Client: The target is an ImmA/IrrE family metallo-endopeptidase from Leptospira.

Target sequence: MNDLRRKEINAKADELRMFLELKVPLDLVQSVEKLGGRVFEDESLPFEALIKKDEKSNKFEIRLQGNHSEVRKRFSIAHEIAHLILHMNYDYKNHSWLGETEYKDSVLYRYGFTKEEYEANEFAAAFLMPAEEFKLISNKNYHSESEIYKIKPIAEYFKVSMDAVKNRGRWLQIFAWD

Starting minibinder: MPVPDGQTRPYRPDPERDRRNAEQLARYRAALEAGEITLAQFQQLFAELEEKRGVNDAALEAILDVVERFSQ

Folding the sequences together gives this model.
């Protein structure tokens, strides 16, 4: 994923959040409902999550592994929304699929090490952790004497994992990579 | 100078690190293209490099292009 595409993905995430009138920390189930979808939890799911189009209703469904933590489930929902917006040609303003209705459920993107999976992770991070607010909250948790950021308060603010915060800050060029 | 989990240092540009990482990635790509390692081994080596040393967007884009070519 190049720098221009990364900026585009961040802008798309911001645009969606503003359209849905969402506040940090986001209510992801409500986000899905506003988009015209439904969330299901399934303890027997053999992978993290998936999104697919329901052929009868023309709505989408997100299915989650039910045995994961709440922060993990929230990121999984955001990740599947990313596929919907970036990779499945869904028109969220009209609750419809654009153009030719060629779509793939998100399982088709998950095999291997793909551009689409990196894009979905960037979108999910940007959706949950807006860049400008992330910078402000990180600055509030910077300890100048030791020259370190405390990650846990940032993760609590956005209701995401500490790993998600670390990755967000690295790609935003706020946190060191080591 | 590693930091404890739950803490991190500010970002600092490090062109020498970036050059070393690019050189290491070029070696992994050469090994893959020569058939000395598999695509799965290449992906694991890249993931280890990314996690431990970081990569930039240019390096990531180059690697994803290689993976696409070998996944055809």

Consultant: All the structures and binding changes here are computed predictions, not laboratory measurements.

Client: The first step makes binder substitutions E50S and D65E. E50, in helix 2, hydrogen-bonds to target Y118, and D65, in helix 3, forms a salt bridge with target K115. Is this a predicted upgrade?

Consultant: No, it's a sideways move, so the starting design remains the current lead. S50 only grazes target W177, and both E65 and binder E68 lose hold of K115. These polar contacts seem dispensable.

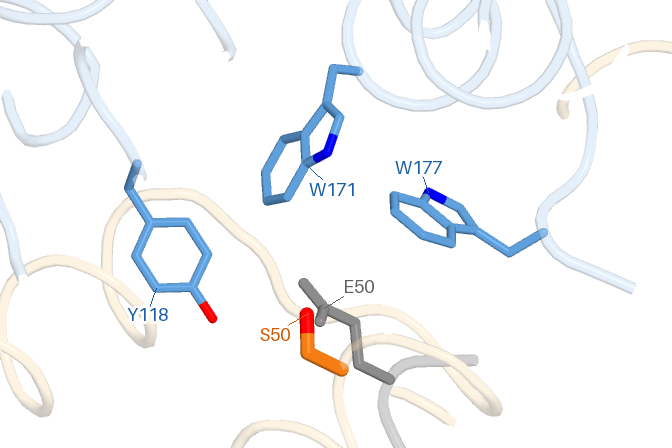
E50S near target Y118, W171 and W177, with the old side chain gray, the new one orange and target residues blue. Dashes in these pictures mark polar contacts in a single prediction; the discussion ignores those that don't recur across predictions.

Client: Next come R17K and E68R. R17, in helix 1, brushes target W177, while E68, in helix 3, pairs with target K115. Are they expected to enhance or reduce affinity?

Consultant: They're expected to reduce it greatly, and no reliable binding arrangement emerges. Placing a positive charge beside K115 may cause repulsion, though R17K could contribute.

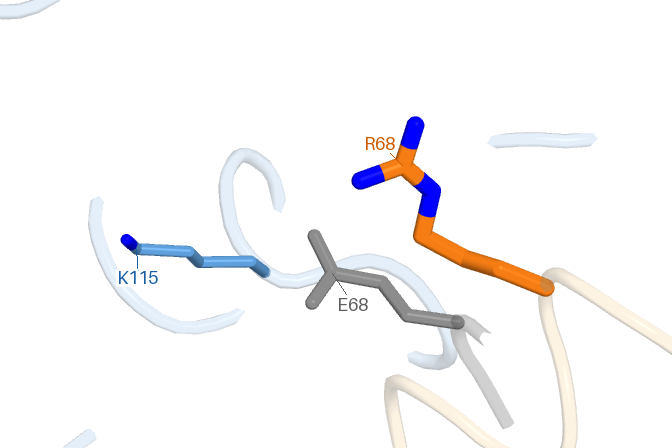
E68R beside target K115.

Client: Take G6D and Y11E, in the binder's N-terminal loop. G6 makes a backbone hydrogen bond with target I151. Y11 makes one with target I174 and rests against Q173, I174 and F175. Is predicted binding stronger or weaker?

Consultant: Much weaker, with the binder's placement uncertain. Glutamate is probably a poor replacement for an aromatic ring on that largely hydrophobic patch, and losing glycine's flexibility may also hurt.

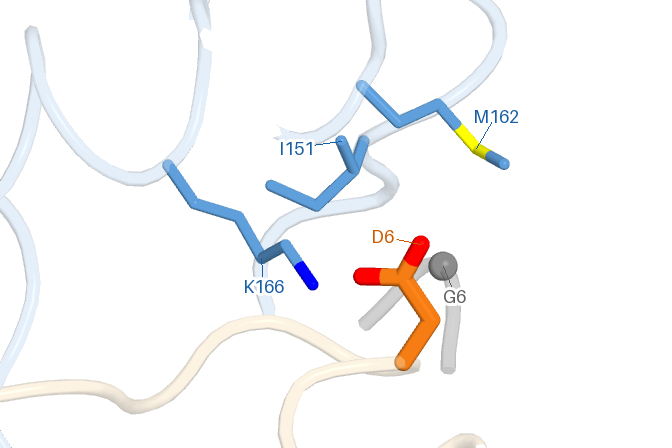
G6D with target I151, M162 and K166.

Client: What consequence do Y11W and E50M have? They replace the ring on target Q173 to F175 and the hydrogen-bond partner of target Y118.

Consultant: Predicted binding becomes stronger, and this becomes the current lead. W11 keeps tyrosine's contacts, M50 lies against target Y118 and W177, and binder A47 meets target F113. Methionine plausibly suits those aromatic neighbors better than a charged group does, though neither substitution is tested alone.

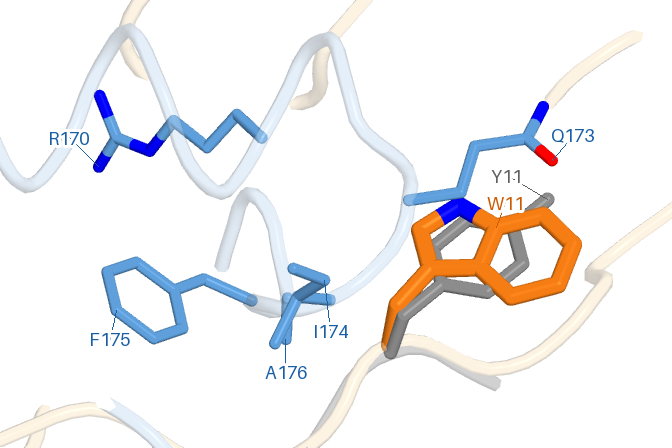
Y11W with target R170, Q173, I174, F175 and A176.

Client: Loop residue Q7 lies against target I148 and K150, and G54, in the loop after helix 2, skims target W177. How would Q7D with G54S change the interaction?

Consultant: The prediction is that they would weaken it. D7 gains a salt bridge with K150 and a hydrogen bond to the backbone of target I151, and S54 settles against W177. However, binder G6 loses its backbone bond to I151 and M50 leaves W177, so the new contacts may displace more useful ones.

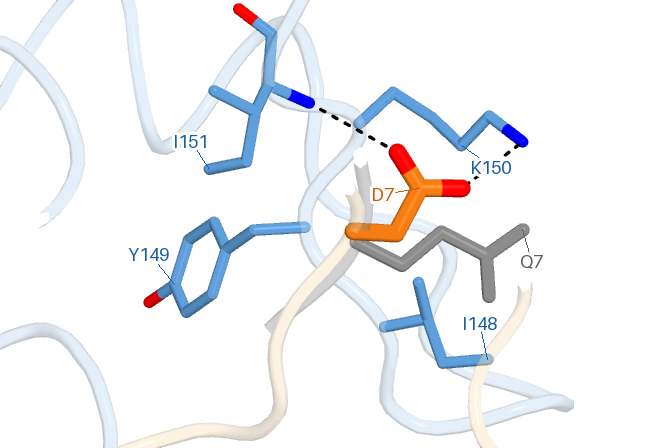
Q7D with target I148, Y149, K150 and I151.

Client: What is the expected outcome of W11R and M50F? W11 covers target Q173 to F175, and M50 touches target Y118 and W177.

Consultant: Probably greatly diminished binding, and the complex has no dependable geometry. As with Y11E, a charge replaces the ring at position 11, which suggests that patch favors aromatics. The rigid F50 might also fit poorly.

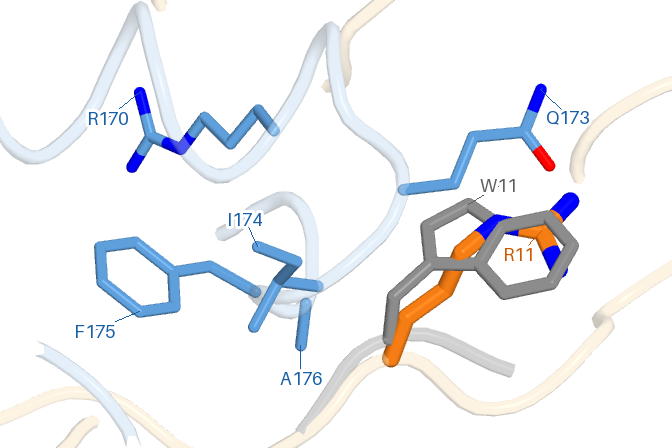
W11R with target R170, Q173, I174, F175 and A176.

Client: Now T8W and D57E. Loop residue T8 bonds to the backbone of target Y149 and nestles among Y149, I151 and F175. D57, in helix 3, touches target N2 and pairs with R6, close to the like-charged D3. Is this a predicted upgrade?

Consultant: No, it's a large downgrade. W8 keeps the backbone bond and reaches target K166 and A176, but neither it nor binder P10 now packs against Y149. E57 keeps R6 and adds target W171. Tryptophan may be too bulky to let the loop sit properly.

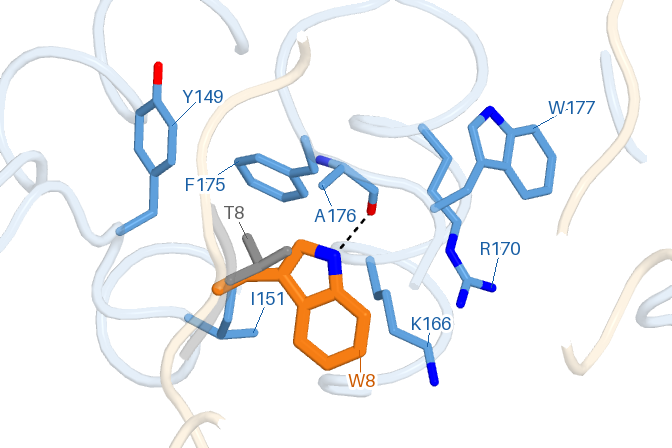
T8W with target Y149, I151, K166, F175 and A176.

Client: W11Y restores the original ring against target Q173 to F175, and F46D replaces a helix 2 residue that only brushes target Y118. Enhancing or reducing?

Consultant: Expected to be neither, so the current lead stays. Y11 makes the same contacts as W11, and D46 has no lasting partner. Either ring appears to serve, hinting that E50M mattered more in the earlier gain.

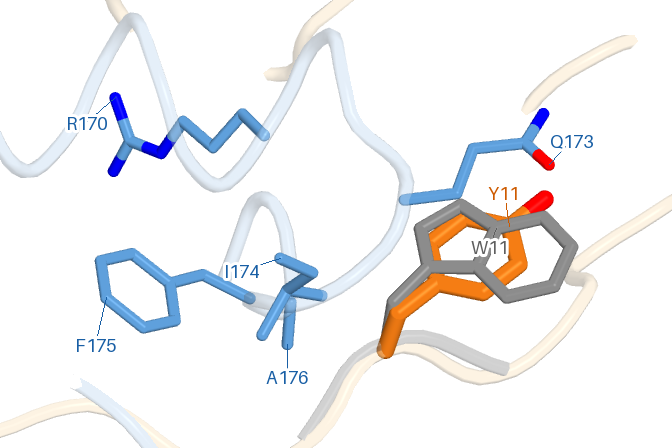
W11Y with target R170, Q173, I174, F175 and A176.

Client: Consider Q7L and L60A. Q7 contacts target I148 and K150, while L60, in helix 3, leans on target Y118 and W171. Stronger or weaker?

Consultant: Weaker, in the prediction. L7 keeps glutamine's partners, but A60 hardly reaches Y118 and loses W171, while binder M50 shifts from target W177 to W171. Alanine probably leaves this aromatic surface underfilled.

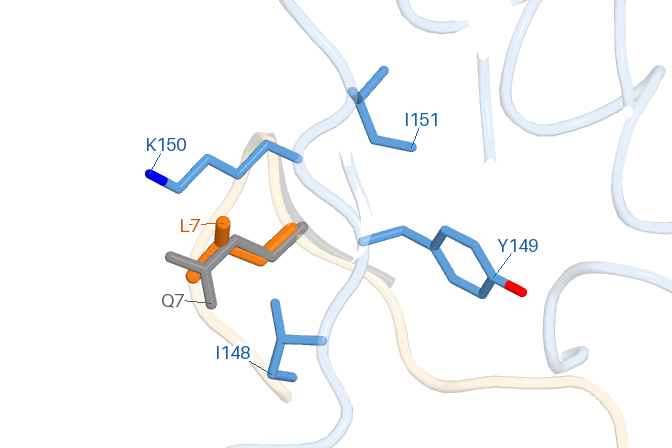
Q7L with target I148, Y149, K150 and I151.

Client: What consequence do E61A and L64Q have? In helix 3, E61 touches target N2, and L64 sits against target F113, K115 and Y118.

Consultant: Modelled binding becomes weaker. A61 loses its contact, Q64 only skims K115 and Y118, and binder L60 comes off target W171. A polar amide likely covers this surface less well than leucine, though E61A may share the cost.

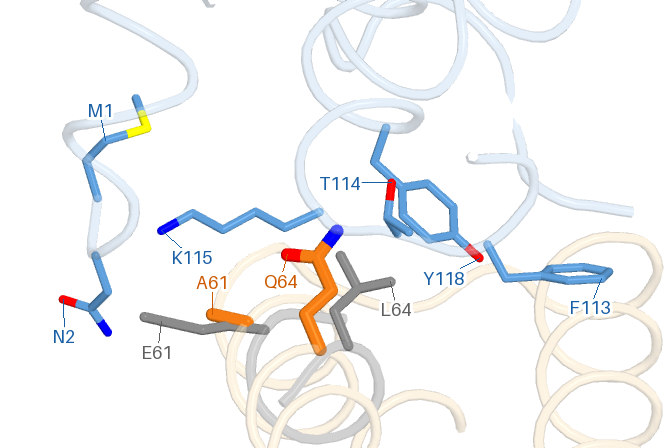
L64Q and E61A with target N2, F113, K115 and Y118.

Client: How would Q7S with L60R change the interaction? Again, Q7 touches target I148 and K150, and L60 touches target Y118 and W171.

Consultant: They would be expected to weaken it sharply, leaving no trustworthy model of the complex. Arginine brings charge to a hydrophobic contact near target R6, a plausible cause, although the shorter S7 could matter too.

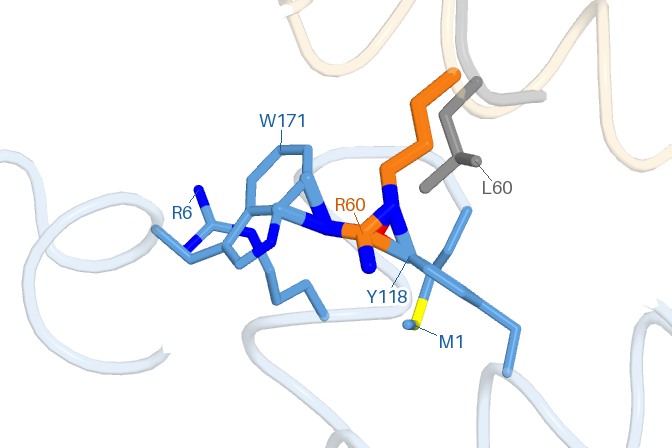
L60R with target M1, R6, Y118 and W171.

Client: What is the expected outcome of T8V and I63V? T8 sits among target Y149, I151 and F175, while I63, in helix 3, has no persistent target contact.

Consultant: Probably improved binding, and both carry forward into the current lead. V8 retains threonine's contacts, and V63 stays off the target. Elsewhere, binder Q43 bonds to the backbone of target F113, and binder E51 pairs with target R170. Valine keeps threonine's shape but trades its hydroxyl for a methyl, which should suit this hydrophobic site. An indirect effect of V63 remains possible.

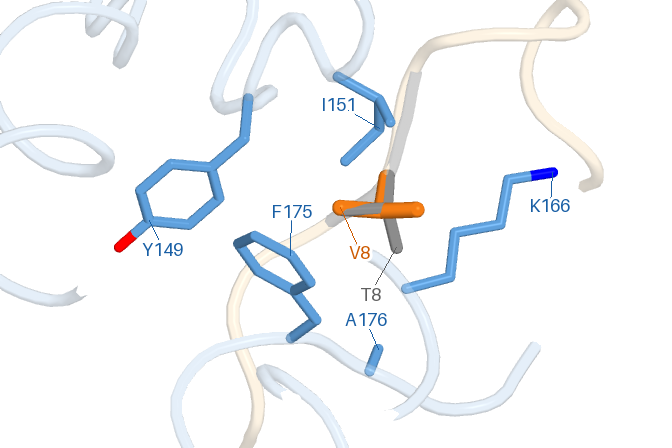
T8V with target Y149, I151, K166, F175 and A176.

Client: This step combines G6D and D57E. G6 bonds to the backbone of target I151, and D57 touches target N2 and pairs with R6. Is it a predicted upgrade?

Consultant: No, it's a downgrade. D6 keeps the backbone bond, and E57 holds R6 while reaching target W171. However, the binder's M50 loses target W177, and its E51 loses target R170. Both G6D variants fare poorly, so the loop may prefer glycine there.

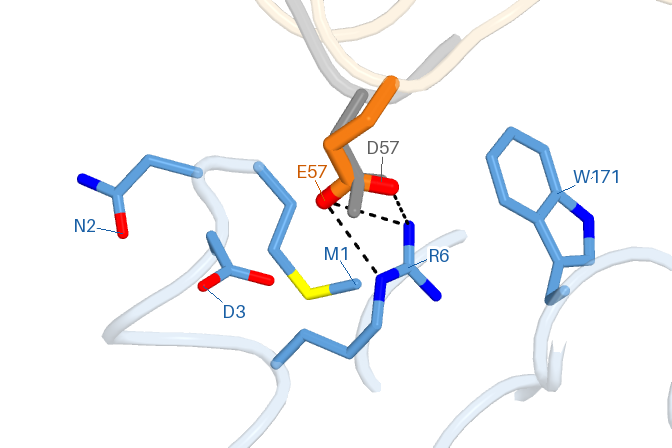
D57E with target M1, N2, D3, R6 and W171.

Client: And Y28W with D57E? Y28, in helix 1, makes no regular target contact, and D57 again meets target N2 and R6. Enhancing or reducing?

Consultant: Expected to be enhancing, so this becomes the current lead. W28 also stays off the target. The longer E57 keeps its salt bridge and lies against target W171, which binder M50 gives up. That reach may help, or W28 may steady the fold. The earlier losses with D57E therefore probably owe more to T8W and G6D.

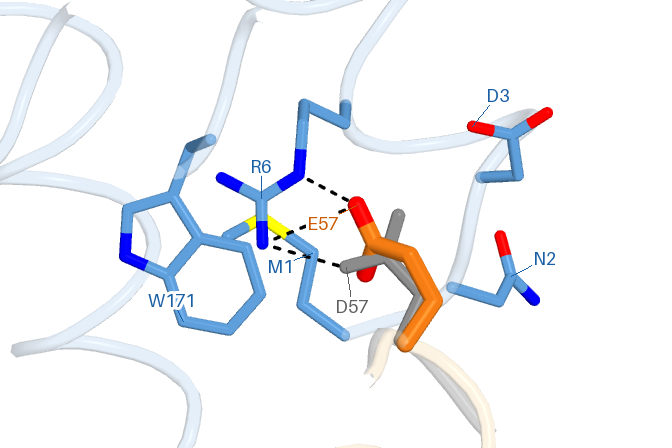
D57E with target M1, N2, D3, R6 and W171.

Client: Take P10K and G54Q. Loop residue P10 rests on target Y142 and Y149, and G54 lightly touches target W177. Stronger or weaker?

Consultant: Predicted to be much weaker. K10 keeps both tyrosines and adds a backbone bond to target E147, but Q54 finds no partner. Binder M50 loses W177, and binder V55 loses target W171. Proline's rigidity may hold the N-terminal loop in shape, or the loop after helix 2 may need glycine's flexibility.

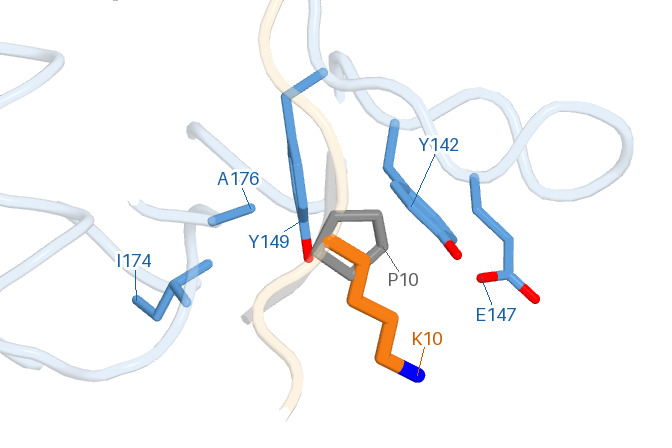
P10K with target Y142, E147, Y149, I174 and A176.

Client: What consequence do R9Y and L60F have? Loop residue R9 makes a backbone bond with target A176, and L60 sits on target Y118 and W171.

Consultant: Predicted binding becomes far weaker. Y9 keeps the bond and adds target I148, while F60 adds target M1. Yet binder V55 loses W171, and binder L64 and E68 both lose target K115. The larger ring may push helix 3 out of place, though R9Y cannot be excluded.

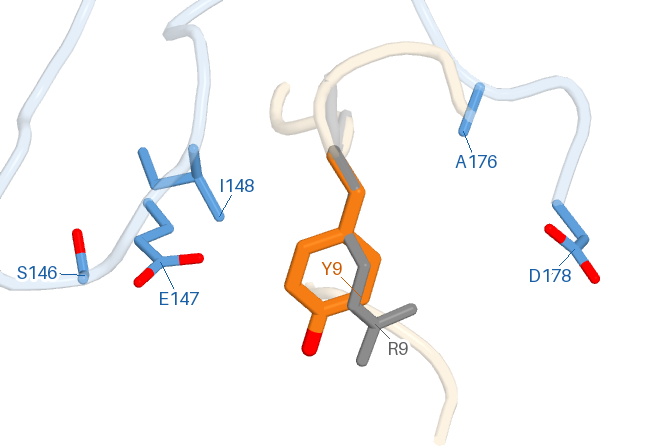
R9Y with target S146, E147, I148, A176 and D178.

Client: Which design is best overall?

Consultant: The one carrying T8V, Y11W, Y28W, E50M, D57E and I63V. It is predicted to bind far better than the start, with a confidently modelled interface.

Final sequence: MPVPDGQVRPWRPDPERDRRNAEQLARWRAALEAGEITLAQFQQLFAELMEKRGVNEAALEAVLDVVERFSQ

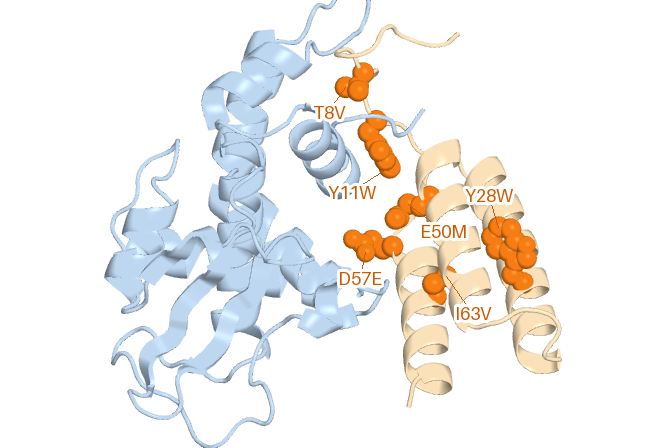
The whole final complex, with the target pale blue, the binder pale orange and side chains that differ from the start as orange spheres.

Client: So what does this target want from a binder?

Consultant: The predictions favor an extended loop whose positions 6, 8, 9 and 11 make backbone bonds to target I151, Y149, A176 and I174, respectively. They favor glycine at 6, glutamine at 7, a compact hydrophobic residue such as valine at 8, proline at 10, and tryptophan or tyrosine at 11.

They also favor hydrophobic cover for target Y118, W171 and W177, supplied by binder M50, V55, L60 and L64, with glycine at 54 and an acidic residue at 57 facing target R6. The salt bridges to target K115 look less essential.

Because substitutions come in pairs, the warnings are inferences: avoid charge at binder position 11, bulk at 8, a smaller, larger or charged side chain at 60, a polar one at 64, and positive charge at 68. Extra contacts often accompany weaker predicted binding when established ones are lost.